Biochemist: The target is Activator of Hsp90 ATPase homologue 1/2-like C-terminal domain-containing protein, from Actinomycetota.

Target sequence: MTVGRSKDAGWMIGVSETVASPVATVWDFMLSQDGLATWLGGDVTLQPEKGAPYETADGTTGEVRGFREHDRVRLTWRPKDRAHESTIQFTVSAKGNKGDKTTLRFHQERLTGPEEREAQRVHWRGVLDTIVHKLGNRD

Starting nanobody, numbered sequentially: QVQLVESGGGLVQAGGSLRLSCAASGFTISGKFSAWYRQAPGKEREWVAAILPRSGATKYADSVKGRFTISRDNAKNTVYLQMNSLKPEDTAVYYCYVWKGVSYWGQGTQVTVSA

Folding the sequences together gives this model.
């Protein structure tokens, strides 16, 4: 597998972390107002219907491309300051068989080259670390 | 009890116009994501137009942009779709959609555009 590329998806990246919370808990946070503000942008709701458009308060736009409860959300994604659209996805999956841990993964594809790939990797790592912190501080 | 009831469908010649209405009851549509979808025979249901929550911004599928206008009258609790310059390709059952923590769909109204 080539670093940061596939033949169908252009340049791509992924980051992941294990979270000490059940899948449903992580999923609910990701789609909460606080979660959405952290990884997608403020003042947004996502409809679980393919094709539904969204726009965040700071001008990020896109549409829902996949939505499977307790599994994944896949969106087209174009921040206001970017010339092109990419595709982002998060997944949640159970870690182990005790129901108390979740692997949370961000994936992005259709990036234009290695410089953008590195910038987006840093971005999504920061987002992921923030999410893990917020989930660890919830009562 | 939440209900969405569409009306205004019918048969029209190519180039004509129709206005669809979607009356909501059991909840207030103000500030909620509202949309029209359509489904032609043998095809998957597709998004047509939407009003985004809170901002009220309107969005359109490329196939209808410039011809269709979605709007909302909060006092009448009703969403509209004005369809101008209709084409045979617009023939479909049109569904009203509103998101209120779950998806709500109307029963659909048939639009048939003859050549």
């Amino acid at each position: 597998m080539t670093v940061g590329r596939s033949k169908d998806a252009g340049w791509m990246i992924g980051v992941s972390e294990t979270v000490a919370s059940p899948v449903a808990t992580v999923w609910d946070f990701m789609l909460s107002q606080d979660g959405l503000a952290t990884w997608l942008g403020g003042d947004v709701t996502l409809q679980p219907e393919k094709g539904a458009p969204y726009e965040t308060a700071d001008g990020t736009t896109g549409e829902v491309r996949g939505f499977r409860e307790h599994d994944r959300v896949r969106l087209t994604w174009r921040p206001k300051d970017r010339a092109h659209e990419s595709t982002i996805q998060f997944t949640v999956s159970a870690k182990g068989n005790k129901g108390d841990k979740t692997t949370l993964r961000f994936h992005q594809e259709r990036l234009t080259g290695p410089e953008e790939r590195e910038a987006q990797r840093v971005h999504w790592r920061g987002v992921l670390d923030t999410i893990v912190h917020k989930l660890g501080n919830r009562d | 009890q939440v209900q969405l009831v569409e009306s205004g469908g019918g048969l029209v010649q190519a180039g004509g116009s129709l206005r669809l209405s979607c009356a909501a009851s059991g909840f207030t549509i103000s500030g909620k994501f509202s949309a029209w979808y359509r489904q032609a025979p043998g095809k998957e249901r597709e998004w047509v137009a939407a009003i985004l929550p809170r901002s009220g911004a309107t969005k359109y599928a490329d196939s209808v942009k410039g011809r269709f206008t979605i709007s909302r009258d909060n006092a009448k609790n009703t969403v509209y779709l004005q369809m101008n310059s209709l084409k045979p390709e617009d023939t479909a059952v049109y569904y009203c959609y509103v998101w209120k923590g779950v998806s709500y769909w109307g029963q659909g109204t048939q639009v048939t555009v003859s050549a």

Structural biologist: All structures and binding effects here are computed, not measured.

Biochemist: The first round makes S103→L in the binder's CDR3, where serine hydrogen-bonds to target E49. What happens?

Structural biologist: The mutation is predicted to be very harmful. No reliable binding pose emerges, perhaps because leucine puts a greasy group beside a charge and cannot hydrogen-bond. The start remains the parent sequence.

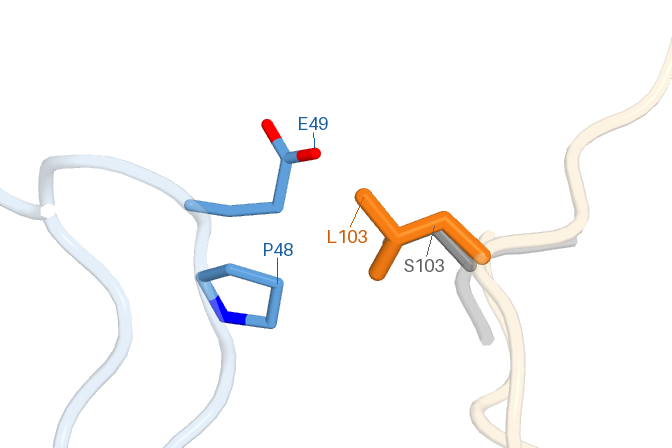
S103→L near target P48 and E49, with the old side chain gray, the new orange and target residues blue. These views use one predicted model apiece and draw its polar contacts as dashes; the description keeps to bonds found in a majority of the models.

Biochemist: What about F33→H in CDR1 with R54→F in CDR2? F33 rests against target Q47, A52 and P53, while R54 contacts target D43 and hydrogen-bonds to its backbone.

Structural biologist: Together they are predicted to be very helpful, and both enter the parent sequence. H33 grazes target P53, while F54 lies against target D43, E55, T56 and A57, its backbone bonding to E55. The pose shifts: binder Y37 gains target Q47 and binder R45 forms a salt bridge with target E49, though some CDR3 contacts go. Better packing may contribute, but neither mutation earns the credit alone.

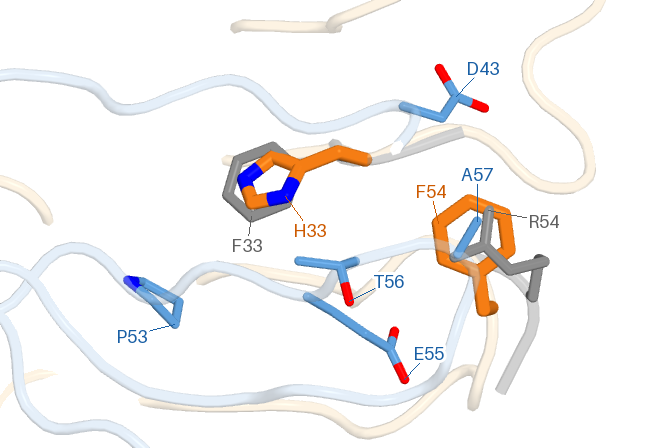
R54→F and F33→H with target D43, P53, E55, T56 and A57.

Biochemist: And K100→D, at a CDR3 lysine with no lasting target contact?

Structural biologist: That is predicted to be harmful, so lysine stays. The binder sits differently, with D100 just brushing target A37. Reversing the charge may suit this acidic site poorly.

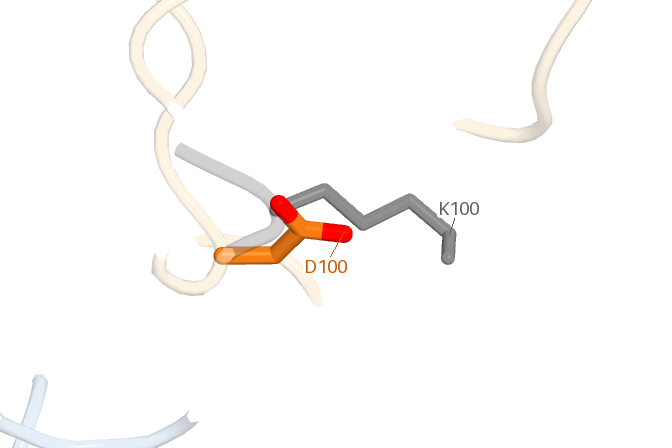
K100→D, with no target residue close enough to show.

Biochemist: Next, F54→L comes with Y97→E. F54 covers target D43 and E55 through A57, while Y97 in CDR3 touches and hydrogen-bonds to target Q47.

Structural biologist: The pair is predicted to be very harmful and is dropped. There is no convincing pose, and losing either ring could be responsible.

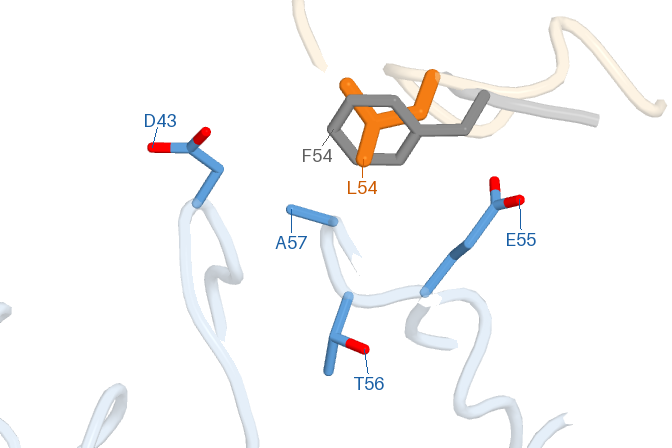
F54→L with target D43, E55, T56 and A57.

Biochemist: How does S34→L fare? This CDR1 serine makes no consistent target contact.

Structural biologist: It is predicted to be helpful and joins the parent sequence. Leucine makes no consistent contact either, and binder S103 loses a hydrogen bond to target Q47, so the contacts don't explain the gain.

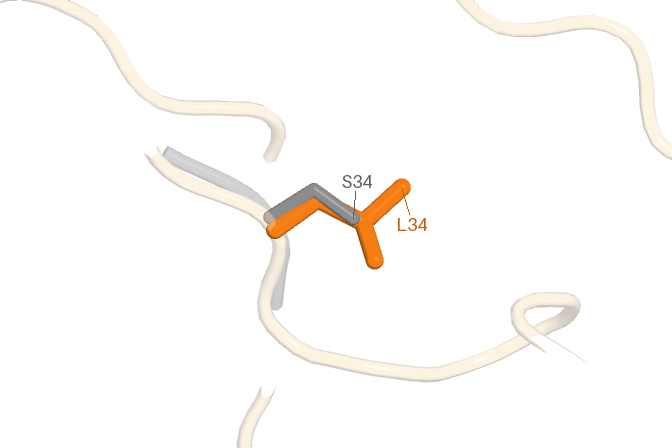
S34→L, with no target residue within drawing range.

Biochemist: Now take S55→N with Y97→T. S55 in CDR2 hydrogen-bonds to target E55 through backbone and side chain, and Y97 engages target Q47.

Structural biologist: This round is predicted to be very harmful, and neither mutation stays. The binder cannot be placed reliably, possibly because one or both polar attachments are disturbed.

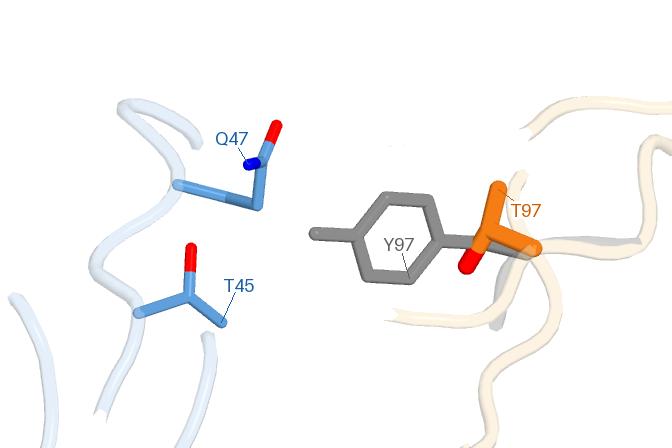
Y97→T with target T45 and Q47.

Biochemist: What does F54→L do alone, replacing the ring against target D43 and E55 through A57?

Structural biologist: Alone, it is predicted to be very harmful, so F54 stays. No dependable pose remains, suggesting that a smaller, branched hydrophobic group cannot replace the flat ring on this patch.

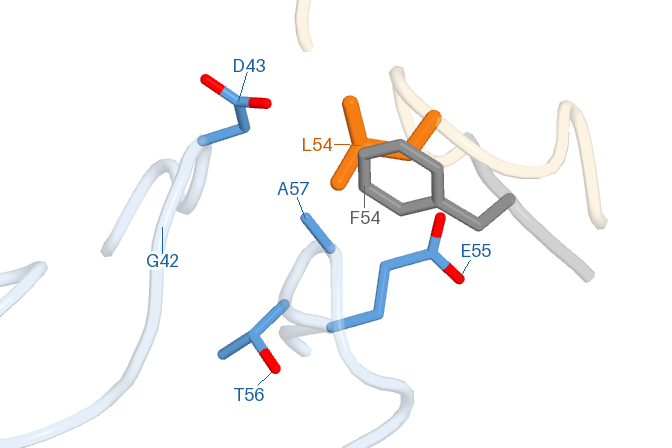
F54→L with target G42, D43, E55, T56 and A57.

Biochemist: And W99→Y in CDR3? The tryptophan lies against target Q33, D43, V44 and T45.

Structural biologist: The swap is predicted to be harmless, essentially neutral, and the parent sequence keeps W99. Tyrosine retains target V44 and T45 and hydrogen-bonds to Q33, while binder S103 regains its bond to target Q47. Those bonds may offset the reduced packing.

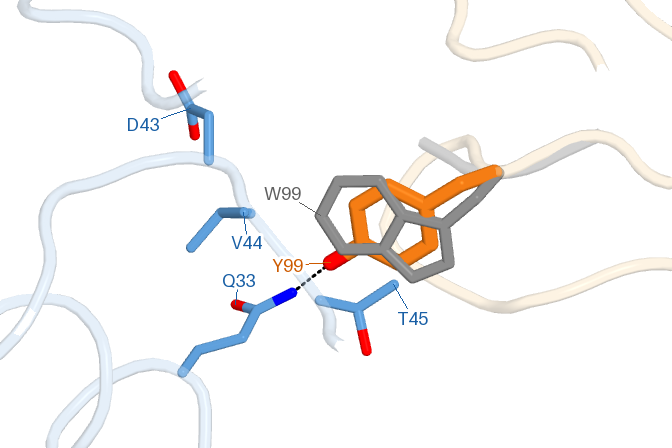
W99→Y with target Q33, D43, V44 and T45.

Biochemist: The binder's own P53, in CDR2, only skims target E55. What about P53→K?

Structural biologist: It is predicted to be very harmful and is discarded. Despite the nearby acidic residues, lysine yields no credible pose. Proline may be shaping the loop that presents binder F54 and S55.

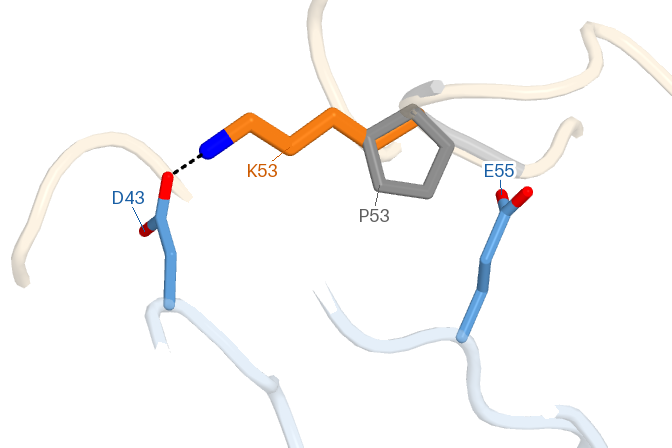
Binder P53→K with target D43 and E55.

Biochemist: Then comes S55→I, at the serine that hydrogen-bonds to target E55.

Structural biologist: Isoleucine is predicted to be very harmful, so serine remains. The complex becomes uncertain, plausibly because a bulky hydrocarbon replaces the hydroxyl that partners the glutamate.

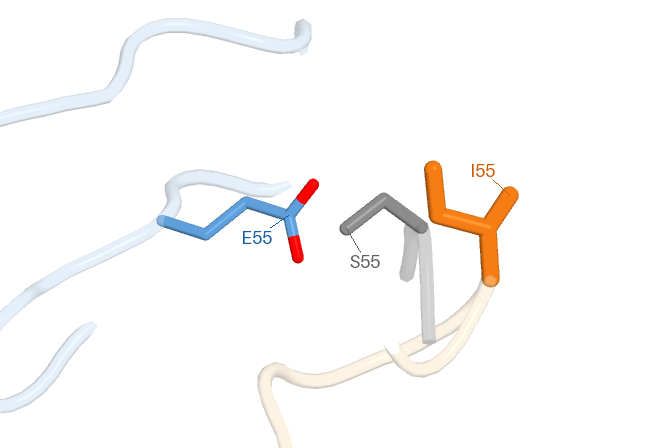
S55→I with target E55.

Biochemist: How about F54→I with Y97→S, changing the ring against target D43 and E55 through A57, and the ring on target Q47?

Structural biologist: The combination is predicted to be very harmful and is not kept. No clear pose forms. Both smaller residues probably give up packing, though their effects cannot be separated.

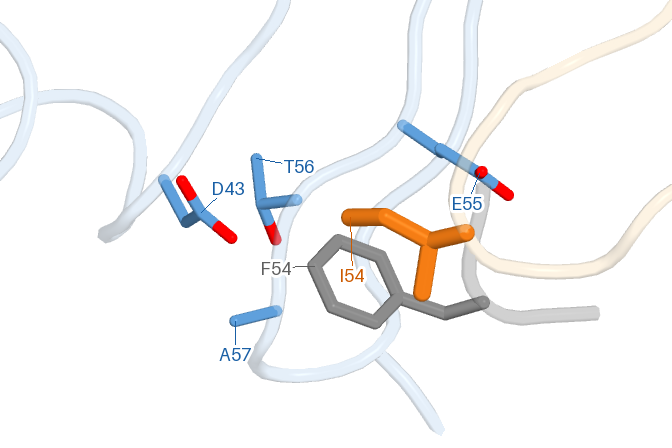
F54→I with target D43, E55, T56 and A57.

Biochemist: In the parent sequence, S103 now makes only glancing contact with target Q47. What does S103→D do?

Structural biologist: Aspartate is predicted to be helpful and is carried forward. It hydrogen-bonds to target Q47, likely because its carboxylate is a good acceptor for the glutamine's amide.

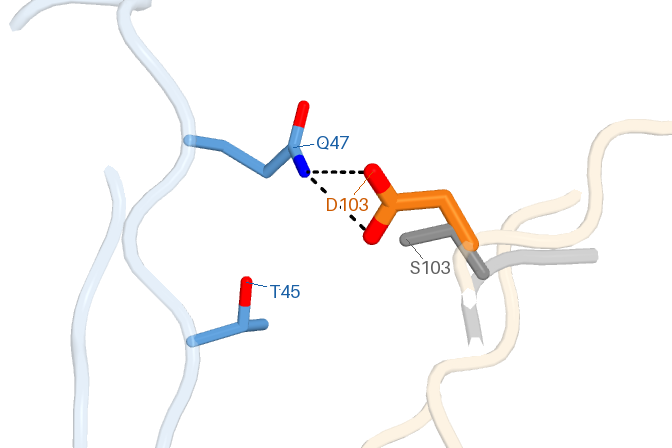
S103→D with target T45 and Q47.

Biochemist: And L52→V in CDR2, where leucine nestles against target P53 and E55?

Structural biologist: That mutation is predicted to be very harmful, so leucine stays. Valine touches the same residues, leaving the loss unexplained by contacts alone. Its shorter, branched shape may fit less snugly.

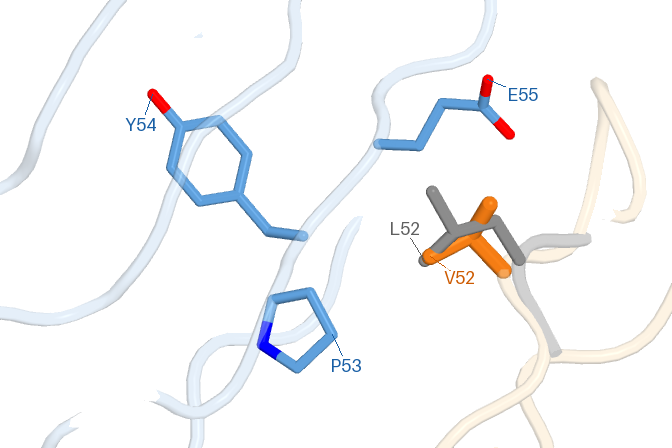
L52→V with target P53, Y54 and E55.

Biochemist: Another round combines F54→I and D103→P. F54 sits on target D43 and E55 through A57, and D103 bonds to target Q47.

Structural biologist: These are predicted to be very harmful together, and both are dropped. No trustworthy pose appears. The missing ring, the missing carboxylate or proline's backbone constraint could each contribute.

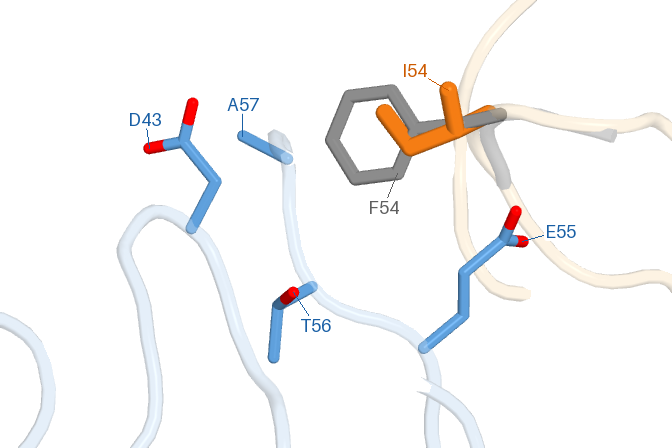
F54→I with target D43, E55, T56 and A57.

Biochemist: What of H33→Y with F54→R? H33 scarcely reaches target P53, while F54 spans target D43 and E55 through A57.

Structural biologist: The pair is predicted to be harmful, leaving the parent sequence unchanged. Y33 contacts target P53 and hydrogen-bonds to its backbone. R54 touches and hydrogen-bonds to target E55 and A57, but lacks the packing against D43 and T56. That loss may outweigh the new bonds, though neither mutation is isolated.

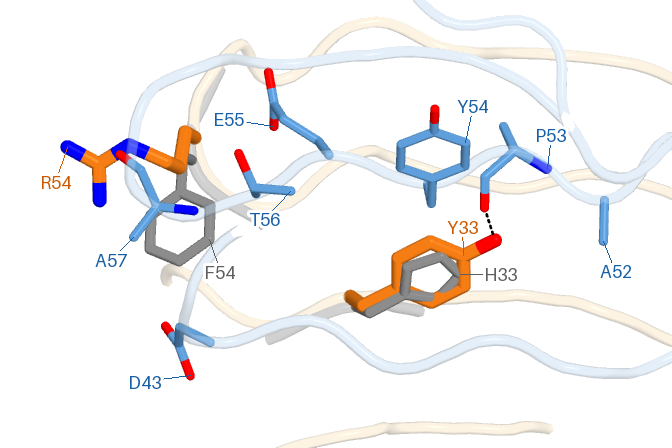
F54→R and H33→Y with target D43 and A52 through A57.

Biochemist: Which design is best overall?

Structural biologist: The one carrying F33→H, S34→L, R54→F and S103→D. It has a confidently modelled interface and is predicted to be far better than the start.

Final sequence: QVQLVESGGGLVQAGGSLRLSCAASGFTISGKHLAWYRQAPGKEREWVAAILPFSGATKYADSVKGRFTISRDNAKNTVYLQMNSLKPEDTAVYYCYVWKGVDYWGQGTQVTVSA

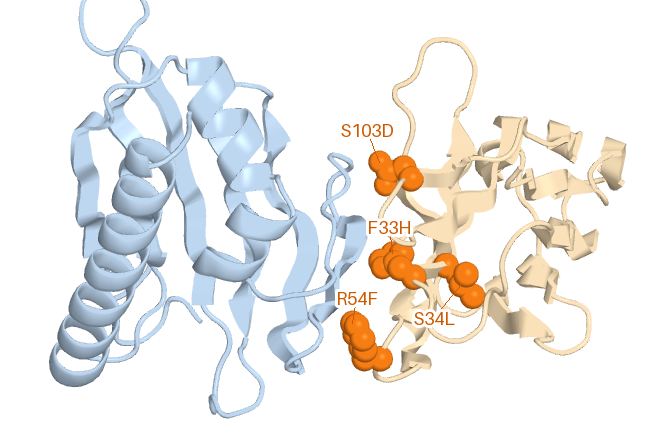
The final complex, with the target pale blue, the binder pale orange and side chains that differ from the start as orange spheres.

Biochemist: So what does this target want from a binder?

Structural biologist: The predictions favor a CDR2 fitted closely to the target strand around P53 and E55: leucine at binder position 52, proline at 53, a phenylalanine ring at 54 and a small hydroxyl at 55. Binder framework residues W47, A50 and K59 also meet target P53, while binder Y37 and R45 engage target E49 through packing and a salt bridge, respectively.

In CDR3, they favor tryptophan or tyrosine at 99 against target V44 and T45, and aspartate at 103 for target Q47. Binder Y97 also bonds to that glutamine and seems worth keeping, though it changes only in paired mutations. Binder L34 is favored without a steady contact.

They disfavor branched aliphatic replacements at binder positions 54, 55 and 103, valine at 52, lysine at 53 and aspartate at 100. Although the site is acidic, shape and well-placed hydrogen bonds appear to matter more than added positive charge.